# Minibinder variants against an AlpA family phage regulatory protein

The target is an AlpA family phage regulatory protein from Rhizobium radiobacter.

Target sequence: MGSDPQTRKGVTMDDETKDSKPAVGRLMSPKEAATETTLSAMQLSTMAQRGEFPKPIWISKGRSAYVRDEVMAWIDTRISERDKGEKP

Starting binder: PEEPETERERRRERIEDRLDNYPPIMGFLNEEKREELLREFFEELSLEELEIVEEFFERNREDFLRLGFSPEELRRIRRLLRRAMRRARARQ

Folding the sequences together gives this model.
Amino acid sequence: MGSDPQTRKGVTMDDETKDSKPAVGRLMSPKEAATETTLSAMQLSTMAQRGEFPKPIWISKGRSAYVRDEVMAWIDTRISERDKGEKP
Amino acid sequence: PEEPETERERRRERIEDRLDNYPPIMGFLNEEKREELLREFFEELSLEELEIVEEFFERNREDFLRLGFSPEELRRIRRLLRRAMRRARARQ
């Protein structure tokens, strides 16, 4: 009889373990974005206003963030432009 | 005696990290909302921390102008800073 409770946990535990995100969340701080792009947080803010970088979101009073996937996609686009011989 | 240089540097880094959160927000606010946000932030800070903030605004003046701050707005922010510094001095 296969009544082992552990075998029924595939709904939760094994998936969470296998799909566990690294120690990073969906959002990145302005400081983290600056690190990933090698640009200052101030430069990223002015670029976002010009549509040249993903727009930030306002999380709460005095806290803003960028969406991590959007920043990484922006970086990937820059890499793609290099690979096609385009100048940034 | 003076604080160790390492502790002074860590305090500066903490304040500058907090300041990095503000430009992305402020670019989407009008002057009145920006000043309200900054006034509340300044009131949380010690005199030493406020001095660091003042240096940050002076060092990054051109960037703030690119974000749409006017010279007049920057002068008003400086006055907000000085008012907060007077209050912080009275509390220490």

All structures and binding changes here are computed predictions, not lab measurements.

## Around the target's M42 and W58

In the event of L37G/F64Y/L67F, affinity will probably decrease from that of the starting design, our running best. Binder L37 touches target K61, F64 touches target M42, and L67 covers target M42, S45 and T46. The variant has no reliable modelled placement, so its new contacts are unknown. Glycine may loosen helix 2, and the larger side chains may crowd M42.

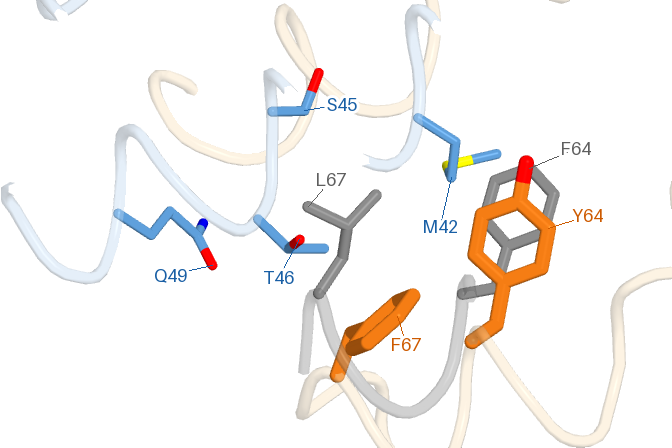
L67F/F64Y laid onto the earlier pose near target M42, S45 and T46, with old side chains gray, new ones orange and target residues blue. Dashes in these pictures mark polar contacts in a single prediction; the discussion ignores those that don't recur across predictions.

Given I25K/F64Y, the variant is expected to fall short of the running best. Binder I25 nestles against target W58, G62, R63 and S64, where lysine would bring positive charge near an arginine. That could explain why no clear binding position emerges, but F64Y is again a suspect.

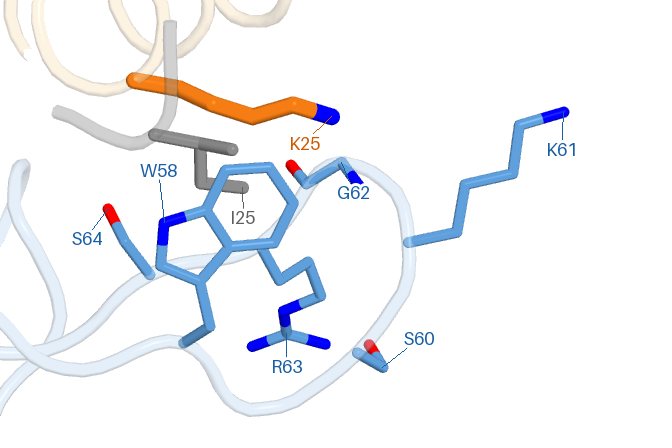
I25K beside target W58, G62, R63 and S64.

I'd call I25F/F28H/L37Q a predicted loser for binding. It enlarges binder I25 and puts polar groups where F28 meets target K55 and P56 and where L37 meets target K61. The complex becomes uncertain, perhaps through lost nonpolar contact.

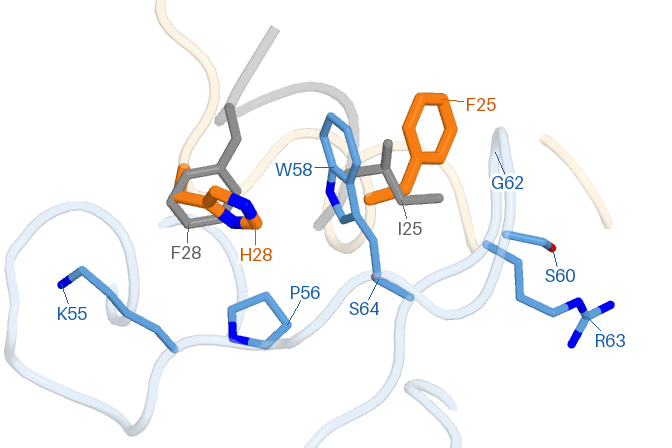
I25F/F28H near target K55, P56 and W58.

Here's what N21Q/L67E does: it lowers predicted affinity. Binder N21 lies against target R63 and makes a backbone hydrogen bond with target S64, a fit that longer glutamine might disturb. Glutamate also replaces L67's oily contact with target M42 with a charge. No dependable arrangement results.

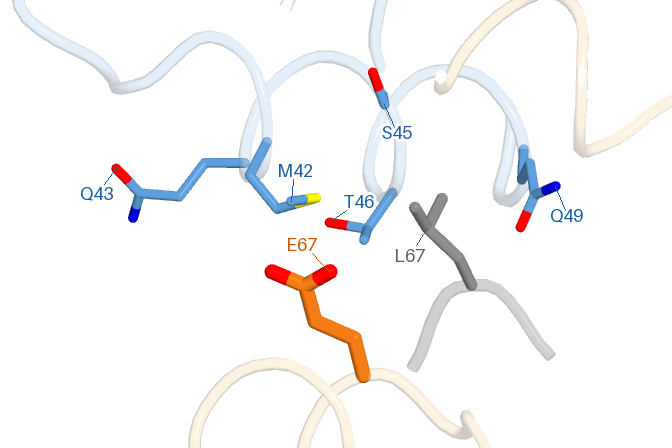
L67E laid onto the earlier pose near target M42, S45 and T46.

## The charged edges at target K31 and K61

Here is the call for D20N/L37I/E40F: predicted binding is down. Binder D20 touches target A41, while L37 and E40 meet target K61. Phenylalanine cannot reproduce E40's salt bridge, a plausible cost, though the variant's position is too uncertain to check.

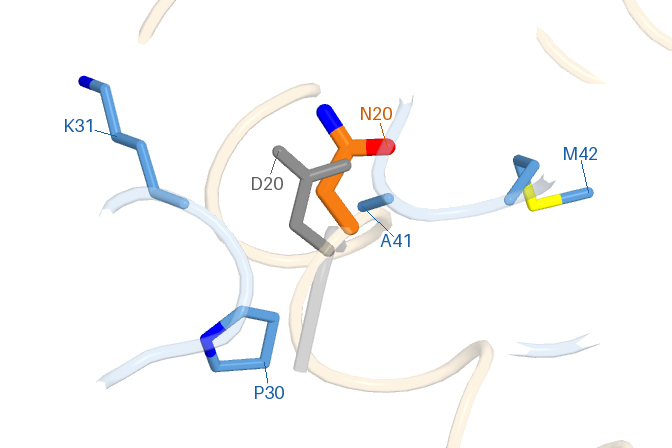
D20N near target K31, A41 and M42.

With D17L/L29W/F56L, affinity will probably fall. Leucine removes the charge that pairs binder D17 with target K31. The other replacements add bulk against target W58 and trim the ring beside target M42. Any of these could be why the complex is poorly defined.

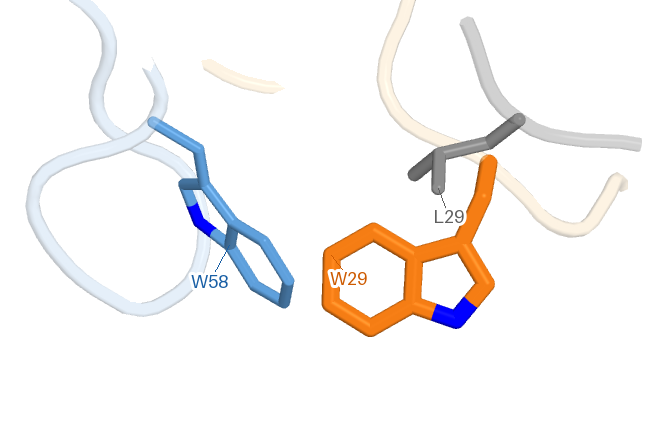
L29W beside target W58.

## Helix 1 and the target's P56 to S64 stretch

Given D17Y/P24L/L67T, expect weaker binding than the running best. The salt bridge to target K31 again loses its acid, leucine replaces the compact proline against target P30 and P56, and threonine shortens binder L67's reach toward target M42. There is no trustworthy placement to separate these effects.

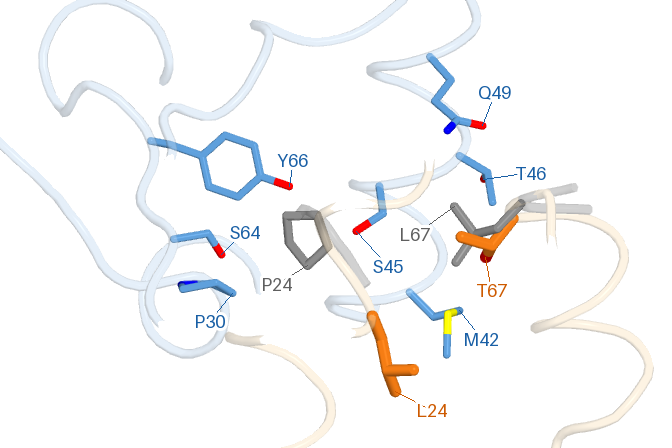
P24L/L67T laid onto the earlier pose near target P30, M42 and S45.

I'd rate P23D/I25R/E40K a likely loss for binding. It puts charges at binder P23, which touches target M42, and I25, which touches target W58. It also sets a lysine opposite target K61. Repulsion and charge burial may both contribute to the unresolved docking.

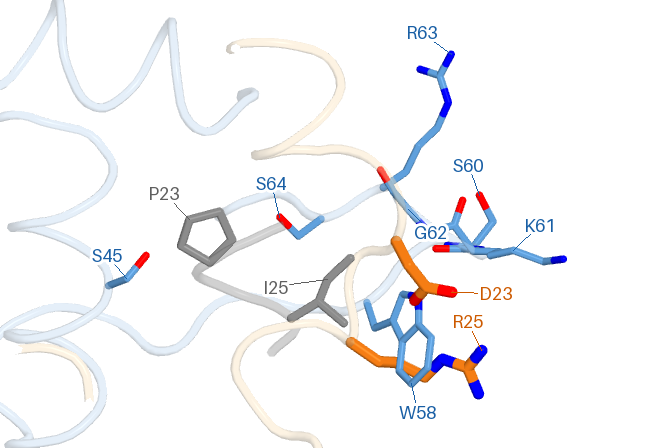
I25R/P23D laid onto the earlier pose near target S45, W58 and R63.

What Y22R/E40A does is reduce modelled affinity. Binder Y22 rests against target G62, where the lack of a side chain can let a flat ring approach the backbone. Losing that ring or the salt bridge to target K61 could explain the absence of a convincing complex.

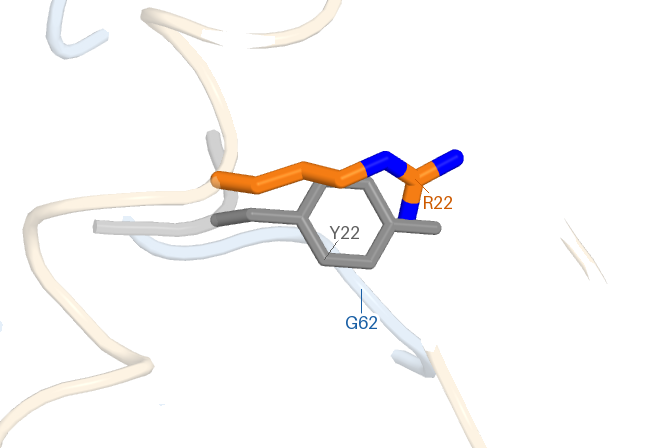
Y22R beside target G62.

The call for P24K/I25L/L29F is that predicted binding drops. Lysine brings a long, charged chain to target P30 and P56, while the other replacements reshape the binder's contact with target W58. The placement is again unreliable, and the cause stays open.

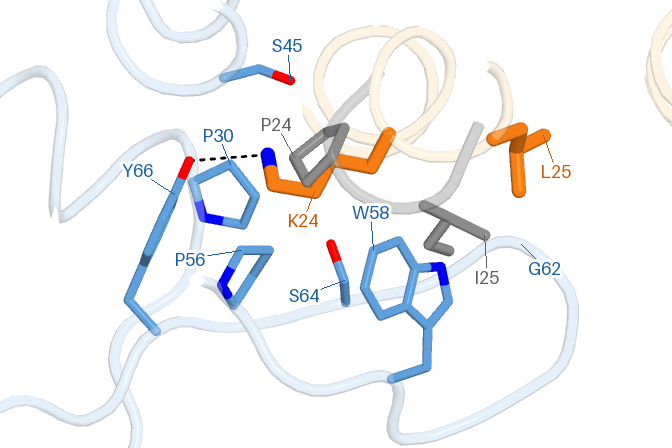
P24K/I25L near target P30, P56 and W58.

## The target helix carrying S45, Q49 and R50

In the event of P24A/F28W/R66E, affinity will probably increase, and this variant becomes the running best. Binder A24 keeps target P56, lets go of P30 and gains a backbone hydrogen bond to S45. Removing proline frees a backbone NH, which may allow that bond. Leucine and lysine would free it too, so alanine's small size may matter, although those variants carry other replacements.

Binder W28 touches target I57, where F28 met K55 and P56. Binder R66 only grazed target T46 and Q49, whereas E66 rests against T46 and forms a salt bridge with R50, a natural partner for an acid. Binder G27 loses its hydrogen bond to target Q49. The credit belongs to the combination.

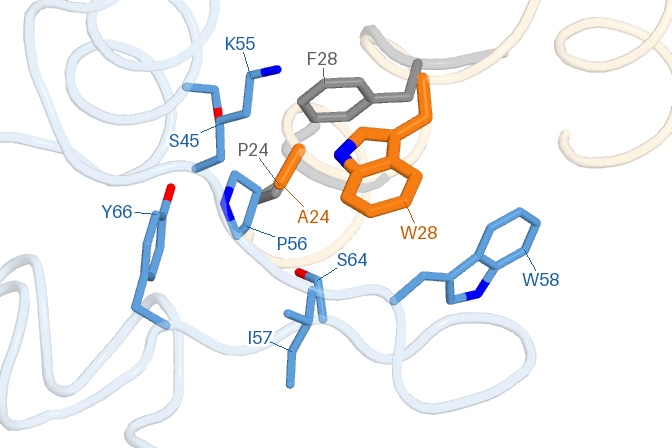
P24A/F28W near target S45, K55, P56 and I57.

Given E13D/D20T/E66A, the variant is expected to trail the new running best. Alanine cannot keep the salt bridge to target R50, aspartate shortens binder E13's reach to its partner, target K31, and threonine alters the contact with target A41. The complex becomes uncertain again.

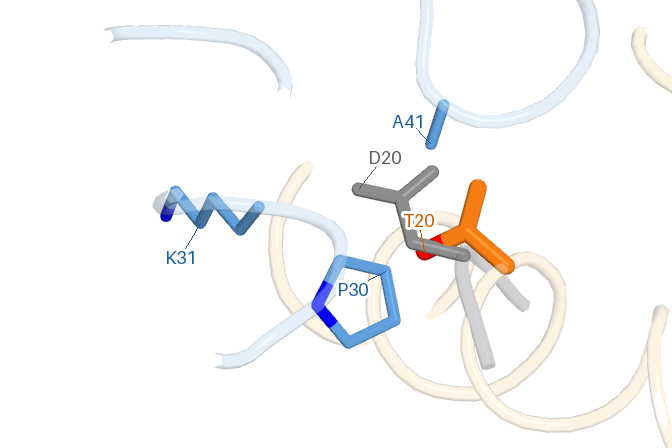
D20T near target P30, K31 and A41.

I'd call E13D/P23A a big predicted winner for binding, and it is carried forward as the running best. Binder A23 touches target M42 just as proline did, while D13 gives up the salt bridge to target K31 and has no steady partner. Elsewhere, binder G27 regains its hydrogen bond to target Q49 and W28 adds target A48 and Q49. Binder D17 stops leaning on target K31, and I25 leaves target G62 and R63.

The contacts at the replaced positions don't explain the gain. My inference is that removing another proline lets helix 1 settle differently, but P23A is never tested alone. E13D appears in both this variant and the previous one, so it does not decide the outcome by itself.

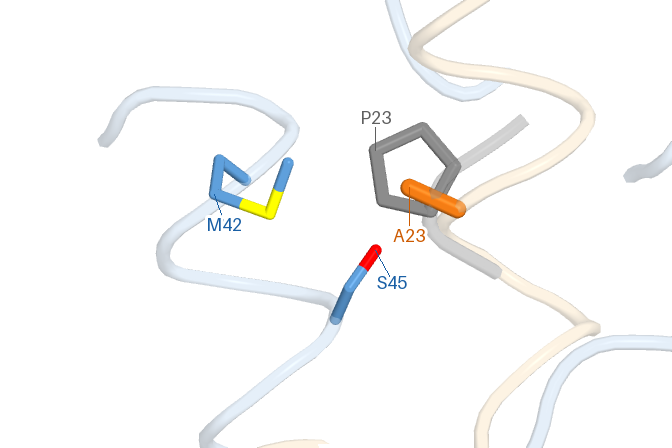
P23A beside target M42 and S45.

## The target's K61 to S64 segment

Here's what N21S/E40D/D63H does: it weakens predicted binding. Binder N21 now touches target P30 and R63 and hydrogen-bonds with S64. Serine loses P30 and part of that bonding. Binder D40 keeps the salt bridge to target K61 but not the close packing, and binder E44's bridge to K61 disappears. Binder H63 adds target T46 to its M42 contact, evidently without compensating.

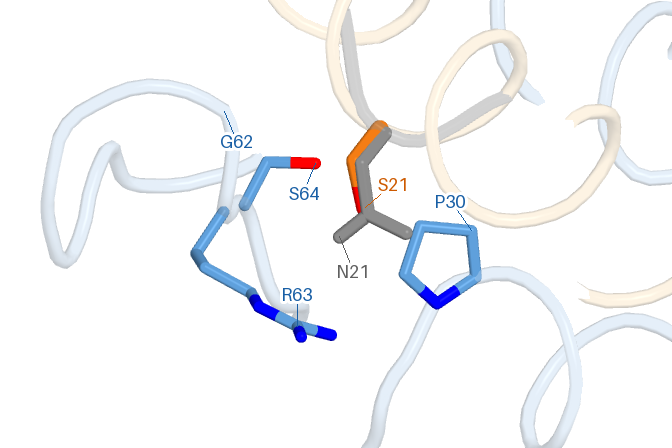
N21S near target P30, R63 and S64.

For E40L/E44L, the call is that modelled binding goes down. Both binder glutamates form salt bridges with target K61, and neither leucine holds a steady contact. Binder L37 also loses target W58. This variant gives the clearest hint that K61 favors an acidic partner.

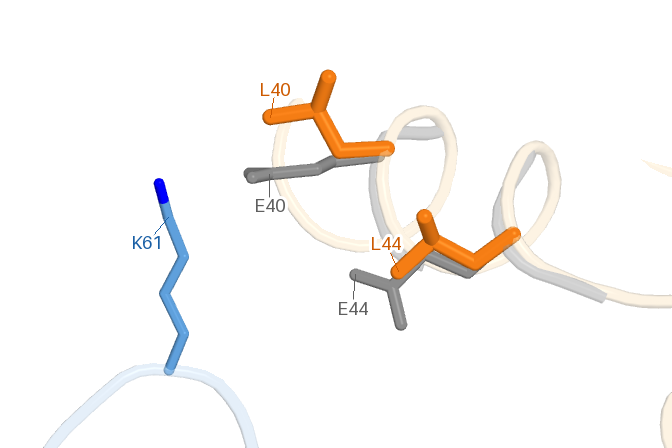
E40L/E44L beside target K61.

With N21S/Y22R/D63H, affinity will probably decrease. Binder S21 gains hydrogen bonding to target S64 but loses P30 and R63. R22 hydrogen-bonds to the backbone of target G62 but lacks tyrosine's contact with W58, and H63 again reaches target T46.

Binder L29 picks up target W58 as L37 shifts from it to K61, while the A24 contact with target P56 and the E44 salt bridge vanish. Extra hydrogen bonds apparently do not repay the lost packing.

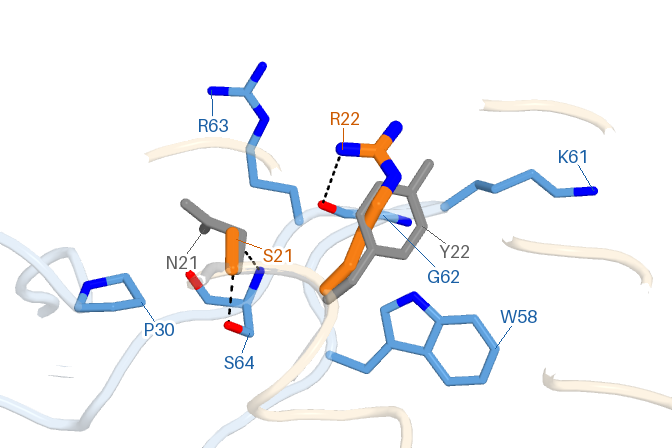
N21S/Y22R near target P30, W58, G62 and S64.

Given R18H/Y22R, the variant is expected to bind less well than the running best. Binder R18 only skims target G62 and R63, and H18 has no steady contact. R22 keeps target G62 but again misses W58. Binder L29 replaces L37 against W58, and E44 loses its salt bridge. Since position 18 contributes little contact, the missing tyrosine ring is the likelier cause.

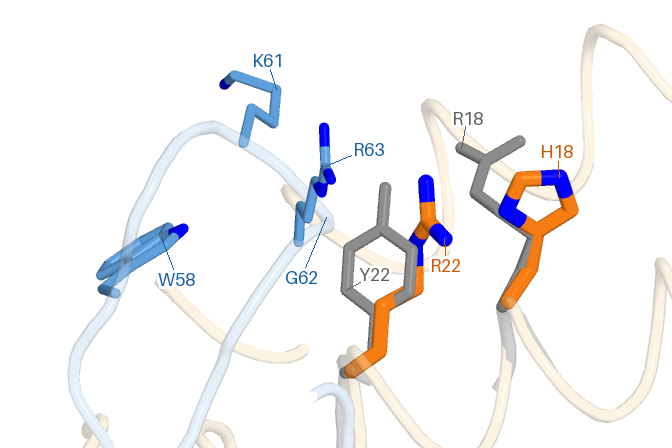
Y22R/R18H near target W58, G62 and R63.

I'd call I25M/E40D about neutral for predicted binding, so it is not carried forward. Binder I25 touches target P56 and W58, while flexible, nonpolar methionine keeps W58 and trades P56 for G62 and R63. D40 retains the salt bridge to target K61.

Binder L29 gains target W58 and L37 gains K61, while A24 loses P56 and E44 loses its bridge. That last loss also occurs in weaker variants, so it is unlikely to explain them alone.

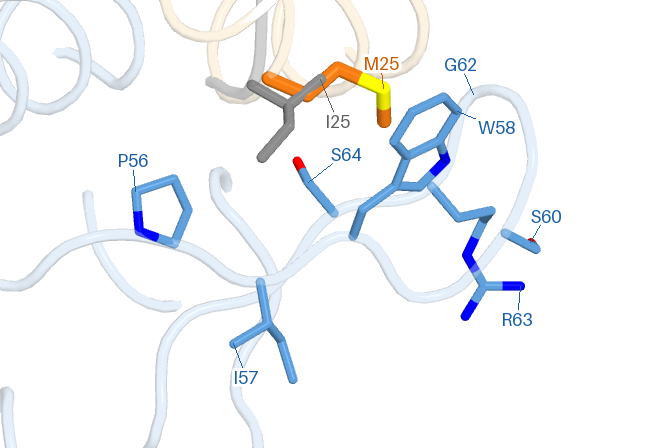
I25M near target P56, W58, G62 and R63.

## What the target wants

The best design overall carries E13D/P23A/P24A/F28W/R66E. It has a confidently modelled interface and is predicted to bind far better than the start.

Final binder: PEEPETERERRRDRIEDRLDNYAAIMGWLNEEKREELLREFFEELSLEELEIVEEFFERNREDFLELGFSPEELRRIRRLLRRAMRRARARQ

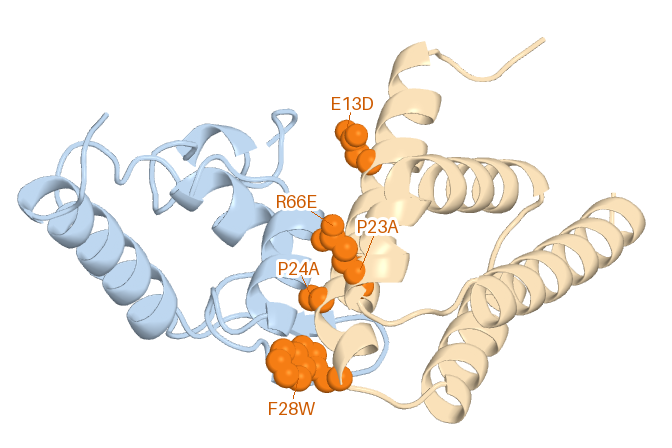
The whole final complex, with the target pale blue, the binder pale orange and the side chains changed from the start as orange spheres.

The predictions favor a close-fitting helix 1. Alanines at binder 23 and 24 sit against target M42 and P56, and the binder backbone hydrogen-bonds to target S45 and Q49. Tryptophan at 28 spans target A48, Q49, K55 and P56. Asparagine at 21 combines packing with bonds to target S64, while tyrosine at 22 and a nonpolar side chain at 25, isoleucine or possibly methionine, cover target W58.

On helix 3, the favored design keeps binder F56, N60, D63 and F64 around target M42, with L67 against target S45 and T46. Acids suit the basic edges: binder 66 for target R50, and binder 40 and 44 for target K61, with 44 seemingly dispensable. A salt bridge to target K31 appears unnecessary.

The predictions discourage positive charge at binder 22 or 25, serine at 21, long side chains at 24, and removing the acids that face target K61 or R50. Every variant combines replacements, so these preferences for single positions remain inferences.